Mutating a nanobody against a Halogranum DUF7344 protein

Our starting design is a 113-residue nanobody that sits against a largely helical surface of its target, a DUF7344 domain-containing protein from Halogranum. All the structures and binding effects we discuss are predicted by computer, not measured at the bench.

Target: MNSAFQTGHGDDASDLTRDDISADALDTMFDVLSADRRRHTLQYLVETDATVPLSKLAAAVATAEAGESSASTDAQQQVAIDLHHRHLPKLADEGLISYDVDANLTTVTETGRKFDTVRTSLLENML

Starting nanobody: QVQLQESGGGLVQPGGSLRLSCAASGTTLSGGAHGWYRQAPGKERELVASINFLGLTDYAESVEGRFTISRDNVKNTLYLQMNSLKPEDTAMYYCRDNRSDSWGQGTQVTVSS

A model of the two together, with the target as the first chain:
Amino acid sequence: MNSAFQTGHGDDASDLTRDDISADALDTMFDVLSADRRRHTLQYLVETDATVPLSKLAAAVATAEAGESSASTDAQQQVAIDLHHRHLPKLADEGLISYDVDANLTTVTETGRKFDTVRTSLLENML
Amino acid sequence: QVQLQESGGGLVQPGGSLRLSCAASGTTLSGGAHGWYRQAPGKERELVASINFLGLTDYAESVEGRFTISRDNVKNTLYLQMNSLKPEDTAMYYCRDNRSDSWGQGTQVTVSS
């Protein structure tokens, strides 16, 4: 049952119901969503809707992961390293963000913004 | 080994249309993110249109409303339909597979009267 995509709401939802989603596309979707750090990253970039330096992104993601008002400097540094080497390249490879590696600047793409509605819809339908 | 082959370029008058094709092997287009890029002489290569693994698309502001990216998962081919072509669209056009960072050889589009 394709309940996660069974909504008649908005252009993004209609785009996702056009043609059957391939097994490869479904695998990619779950791979992207499988990491808490990537989910926090997408959410932050979508909500901010601006170009974000890696240091600010890492601070925000580390804070969200800790569940507190701030995260230690060490935690922020470790998140920044992991984002730079693993998560940001992966999100960029899938077209969800633009990552300027030389400037360490990130921006969500329009397709990334549309994709994040899938994440939120999935959560809303899990009850 | 991922291989990408562009075709469909040519000479066209302003206001005309062309359809570019990118045949892929060594990867499946349906599960990935791909794009069309262009490079005019003396300019940097720029993204023209992209499509992600879910089929969601994005376009450069200069081509929005005139160009359409699509793919045929059965033929494993990426397309760029270019309408209302302008002289400033003159460039070498490349397709790219994001994951492998593989590029085709390019196809020339020339818009001239």
């Amino acid at each position: 049952m394709n309940s996660a995509f069974q909504t008649g709401h908005g252009d993004d939802a209609s785009d996702l119901t056009r043609d059957d989603i391939s097994a490869d596309a479904l695998d990619t979707m779950f791979d992207v969503l499988s990491a808490d750090r990537r989910r926090h990253t997408l959410q932050y970039l979508v909500e901010t809707d601006a170009t974000v330096p890696l240091s600010k992104l890492a601070a925000a993601v580390a804070t969200a992961e800790a569940g507190e008002s701030s995260a230690s400097t060490d935690a922020q540094q470790q998140v920044a390293i992991d984002l730079h080497h693993r998560h940001l390249p992966k999100l960029a490879d899938e077209g969800l963000i633009s990552y300027d590696v030389d400037a360490n600047l990130t921006t969500v793409t329009e397709t990334g913004r549309k994709f994040d509605t899938v994440r939120t819809s999935l959560l809303e339908n899990m009850l | 080994q991922v291989q990408l082959q562009e075709s469909g370029g040519g000479l066209v008058q302003p206001g005309g249309s062309l359809r570019l094709s990118c045949a892929a092997s060594g990867t499946t287009l349906s599960g990935g993110a791909h794009g069309w890029y262009r490079q005019a002489p003396g300019k940097e290569r720029e993204l023209v249109a992209s499509i992600n693994f879910l089929g969601l698309t994005d376009y450069a502001e200069s081509v929005e409303g005139r160009f359409t990216i699509s793919r045929d998962n059965v033929k494993n081919t990426l397309y760029l339909q270019m309408n209302s072509l302008k002289p400033e669209d003159t460039a070498m056009y490349y397709c790219r597979d994001n994951r492998s960072d593989s590029w085709g050889q390019g196809t020339q589009v020339t818009v001239s009267s």

Numbering runs sequentially along each chain, without an antibody scheme. In the binder's CDR2, F53 nestles among target T28, M29, E94, L96 and F115, while binder L54 and L56 also lean on target F115. In CDR1, the backbone of G31 hydrogen-bonds to target T28. In CDR3, R99 hydrogen-bonds to the same threonine and forms a salt bridge with target E94. Each round mutates the current lead, the best design so far.

Does G31→F, in CDR1, strengthen the binder's hold on the target?

Result: No, predicted binding gets weaker. The mutant has no dependable pose, so we cannot follow the hydrogen bond to target T28. Perhaps such a close backbone approach leaves little room for a ring.

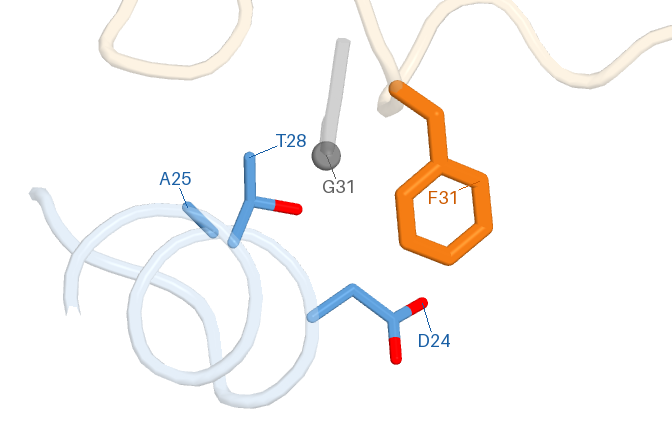
G31→F near target D24, A25 and T28, with the old side chain gray, the new one orange and target residues blue. Each close-up shows one of several predicted models, with close polar atoms joined by dashes; the text counts only contacts that most of the models share.

How does T57→L, in CDR2, alter the way the binder recognises the target?

Result: Predicted recognition is essentially unchanged. Threonine only grazes target T111 and K114, whereas leucine rests against target A13. Binder G31 meanwhile loses its hydrogen bond, so gain and loss may cancel. We keep the starting design.

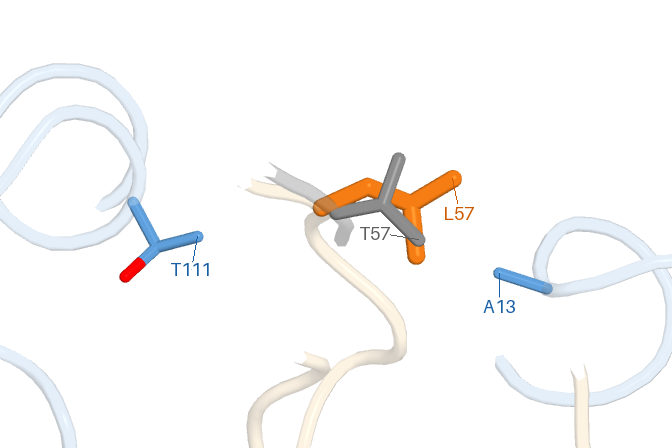
T57→L near target A13 and T111, with the old binder laid onto the new pose.

May I ask whether G31→R with A33→Y, both in CDR1, is bad news for binding?

Result: Yes, the prediction is bad news. Two small residues, lying against target T28 and E94 respectively, become bulky, and no reliable pose emerges. Crowding is plausible, but we cannot blame either mutation alone.

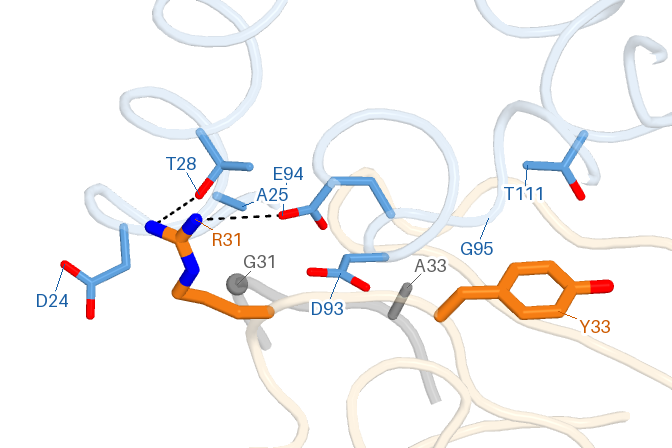
G31→R and A33→Y near target T28, D93 and E94.

Does L54→Y, in CDR2, tighten the binder's grip?

Result: No, the modelled grip weakens. Leucine makes nonpolar contact with target L16 and F115. Tyrosine is larger and has a polar tip, which may suit that patch less well, though its placement is uncertain.

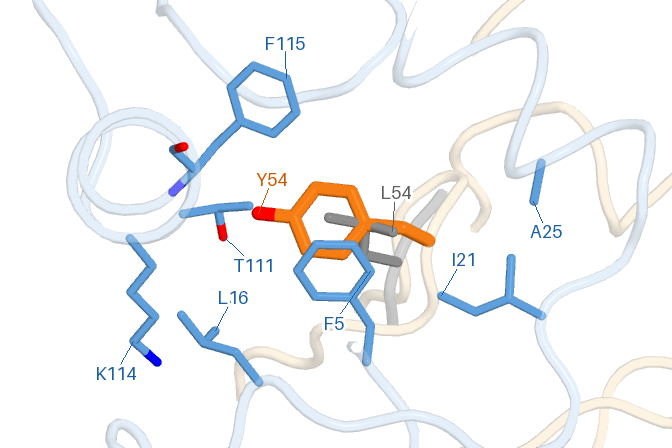
L54→Y near target L16, I21 and F115.

How do L54→I and D58→N, together in CDR2, alter recognition?

Result: Computed recognition worsens. Isoleucine moves the branch of the side chain facing target L16 and F115, while asparagine removes a negative charge beside target E110. Both look mild, and without a trustworthy pose the contacts offer no explanation.

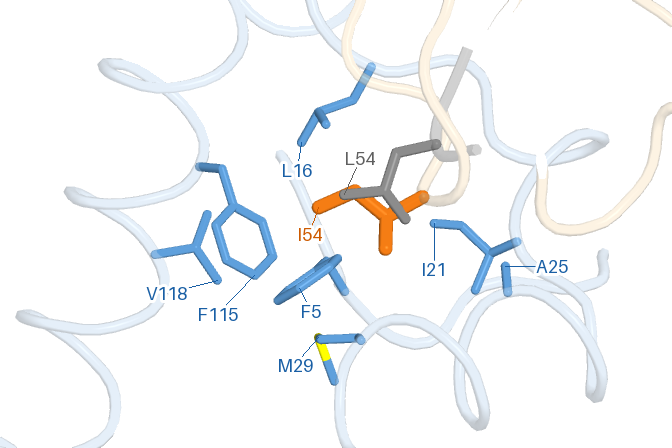
L54→I near target L16, M29 and F115.

Is R99→Y, in CDR3, bad news for binding?

Result: Yes, it is predicted to be. Arginine bonds with target T28 and E94, and neutral tyrosine cannot replace the salt bridge. That is a likely cause, although the mutant's pose is unresolved.

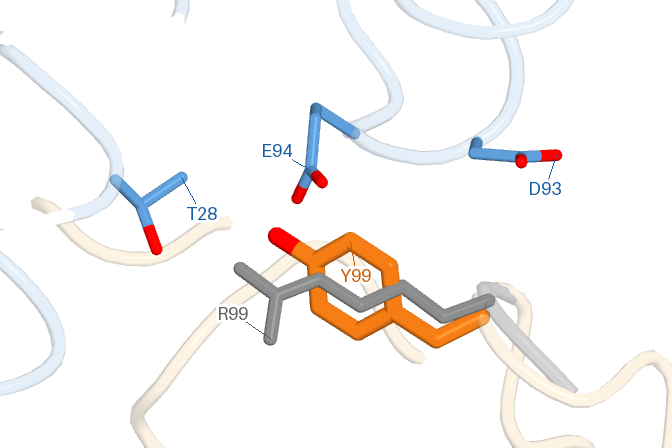
R99→Y near target T28, D93 and E94, with the variant laid onto the earlier design's pose.

Does L54→V strengthen the binder's hold?

Result: No, binding is expected to weaken. The shorter valine may struggle to reach target L16 and F115 as leucine does, but we have no firm pose to confirm it.

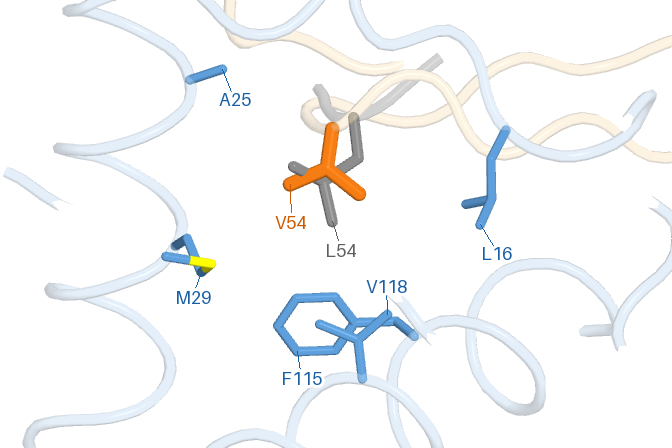
L54→V near target L16, F115 and V118.

What does L54→K do to recognition?

Result: Predicted recognition worsens. Lysine brings a charge where leucine meets the oily target L16 and F115, which could be costly. Again the pose is unsettled, and so many unsettled mutants suggest that the starting interface is easily upset.

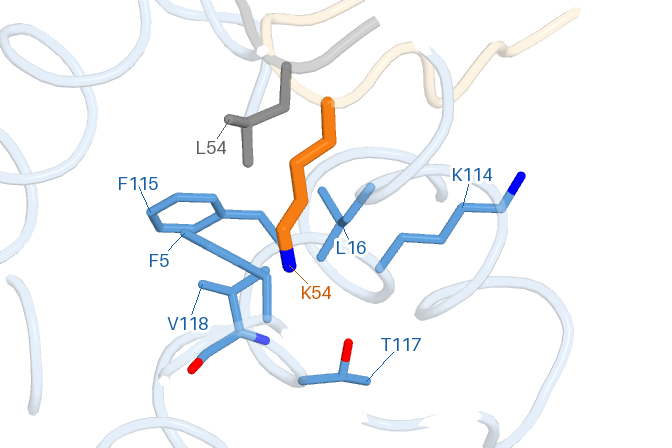
L54→K near target L16, K114 and F115, with the variant laid onto the earlier design's pose.

May I ask whether G32→R, in CDR1, is bad news for binding?

Result: No, it is very good news, with a large predicted gain. Neither glycine nor arginine touches the target consistently here, so direct contacts do not explain it. Arginine might restrict the loop's flexibility, or its positive charge might complement this acidic target from a distance. This mutant becomes the current lead.

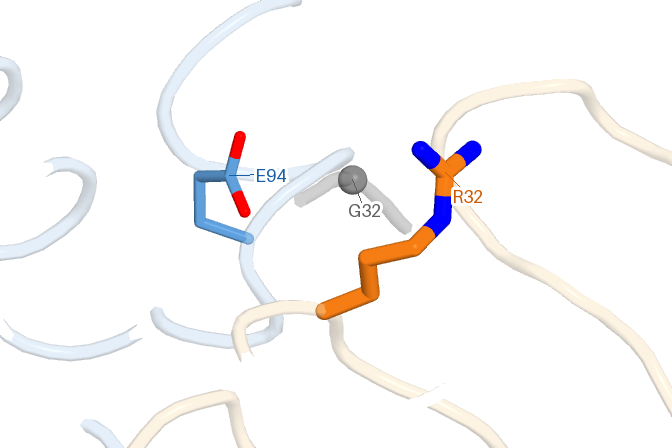
G32→R with target E94.

Do T27→I in CDR1 and L56→F in CDR2 together strengthen the hold?

Result: Yes, modelled binding strengthens. Binder position 27 has no lasting target contact before or after. At position 56, phenylalanine keeps leucine's contacts with target L16, T111 and K114 and trades target F115 for V118. The broad ring may cover this surface better, but the credit belongs to the pair, and both carry forward.

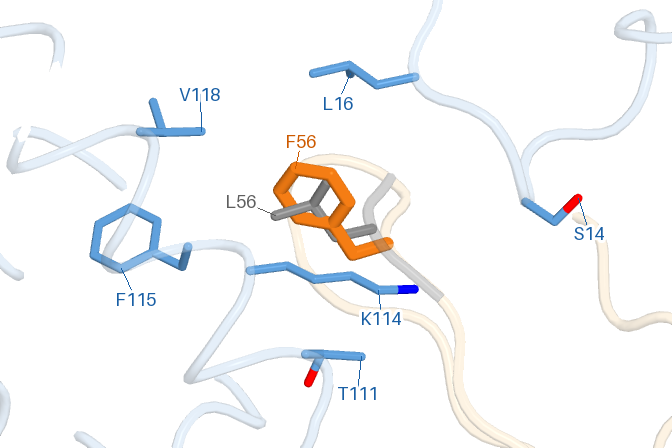
L56→F near target L16, T111, K114, F115 and V118.

How does N52→I, in CDR2, alter recognition?

Result: Predicted recognition improves greatly. Asparagine lies against target T111, and isoleucine keeps that contact while adding target G95, although binder F56 loses touch with target T111. A branched hydrocarbon probably fills this spot without the cost of burying a polar amide. I52 joins the current lead.

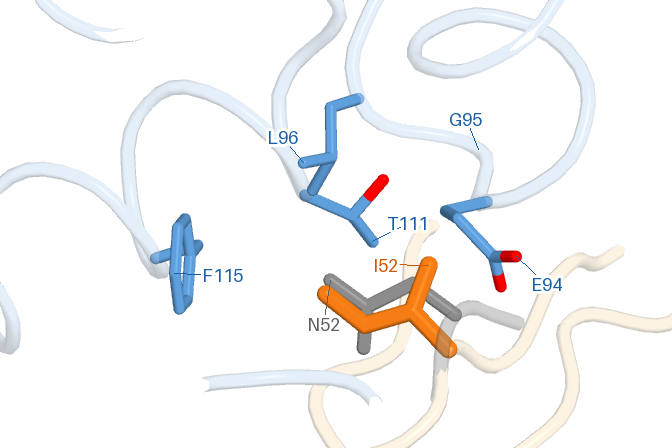
N52→I near target G95, L96 and T111.

Is R99→Y bad news for binding when made in this lead?

Result: Yes, very bad news, as computed binding falls sharply. Tyrosine rests against target D93, and both the hydrogen bond to target T28 and the salt bridge to target E94 disappear. A loss in both backgrounds suggests that these polar links matter, and R99 stays.

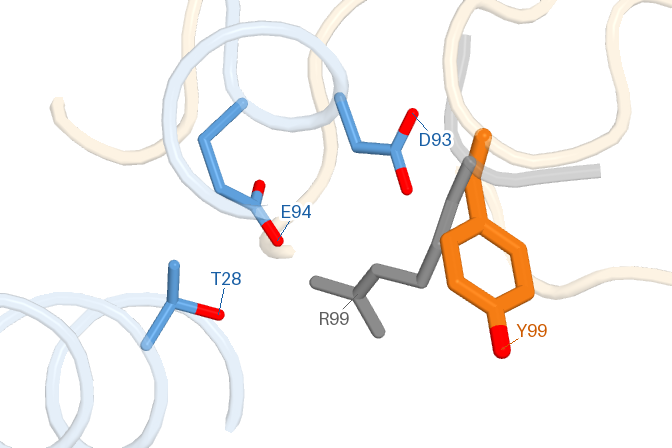
R99→Y near target T28, D93 and E94.

Does S30→R, in CDR1, tighten the grip?

Result: No, the predicted grip weakens. In the current lead, serine hydrogen-bonds to target S22 and D24. Arginine touches both and makes a salt bridge with the aspartate, but gives up serine's hydrogen bonds. Apparently a charge pair on a long, flexible side chain does not repay the cost of fitting it here.

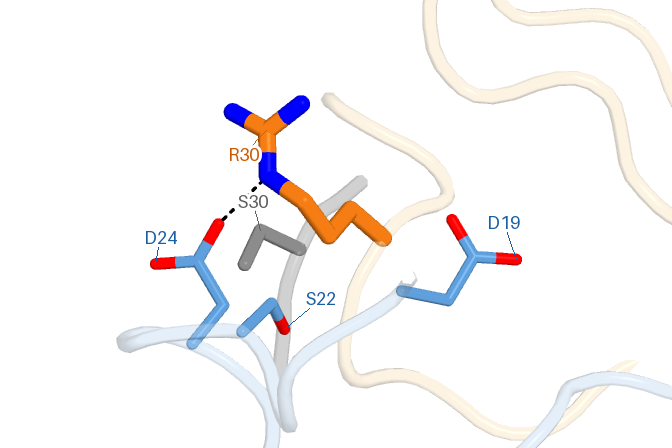
S30→R near target D19, S22 and D24.

How do I52→P and L54→F, together in CDR2, change recognition?

Result: Modelled recognition becomes far worse. Proline keeps target T111 but loses G95, while phenylalanine reaches beyond target F115 to M29 and T111. The binder shifts, bringing its F53 to target A25 and its F56 to target E110 and T111. However, F56 leaves target F115 and V118, and binder T57 loses its backbone hydrogen bond to target K114. The new contacts seem a poor trade, though either mutation could be responsible.

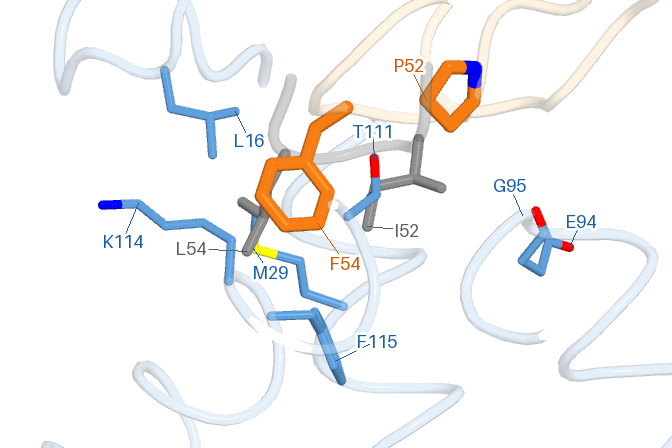
I52→P and L54→F near target M29, G95, T111 and F115.

May I ask whether L54→V, now in the current lead, is bad news for binding?

Result: No, the prediction is neither good nor bad. Leucine presses on target F115, whereas valine only brushes target L16 and F115. The pose shifts and binder F56 picks up target L16, which may compensate. The same mutation hurts the starting design, so its effect appears to depend on the surrounding residues. We keep L54.

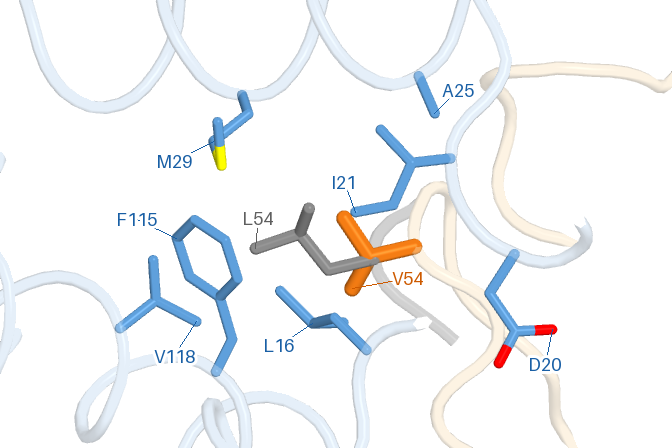
L54→V near target L16, M29 and F115.

Does S30→A strengthen the binder's hold?

Result: No, predicted binding stays roughly where it is. Alanine still touches target D24 but cannot make serine's side-chain hydrogen bonds. Set beside the arginine result, this suggests that small size matters more here than those bonds do. The lead keeps S30.

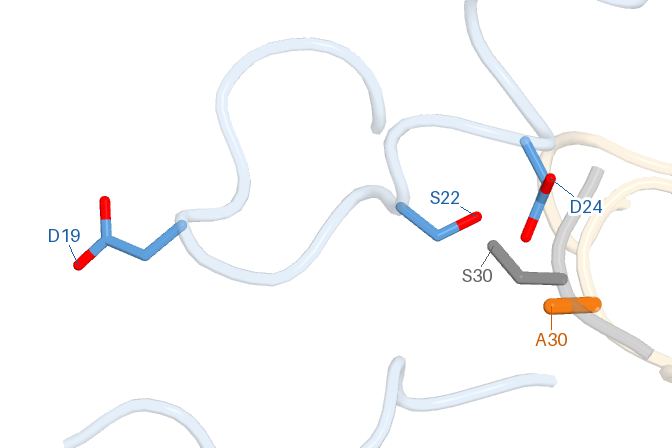
S30→A near target D19, S22 and D24.

The best design overall therefore carries T27→I, G32→R, N52→I and L56→F. It is predicted to bind far better than the start, and its interface is modelled with confidence.

Final nanobody: QVQLQESGGGLVQPGGSLRLSCAASGITLSGRAHGWYRQAPGKERELVASIIFLGFTDYAESVEGRFTISRDNVKNTLYLQMNSLKPEDTAMYYCRDNRSDSWGQGTQVTVSS

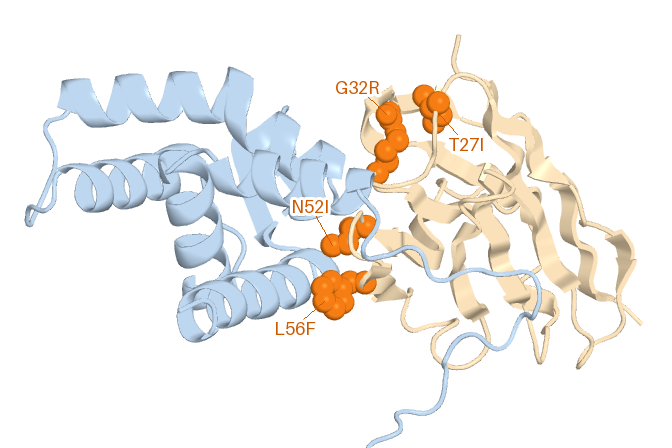
The whole final complex, with the target pale blue, the binder pale orange and the side chains that differ from the start as orange spheres.

So what does this target want from a binder? The predictions favor a nonpolar CDR2 face, with I52 against target G95 and T111, L54 on target F115, and F56 across target K114, F115 and V118. Binder F53 sits centrally among target M29, L96 and F115, although no round tests it. Around this face they favor polar links, above all from binder R99 to target T28 and E94, accompanied by backbone hydrogen bonds from binder G31 to target T28 and from binder T57 to target K114. In CDR1 they favor a small residue at position 30 and arginine at 32, despite that arginine's lack of a steady partner. R32 and I52 each bring a gain as a single mutation, while F56 is supported only together with I27.

The predictions argue against bulk at binder positions 30 and 31, against trading R99 for tyrosine, and against pairing proline at 52 with phenylalanine at 54. Nothing tried at position 54 beats leucine: tyrosine and lysine fare worse, and valine is tolerated only in the improved design.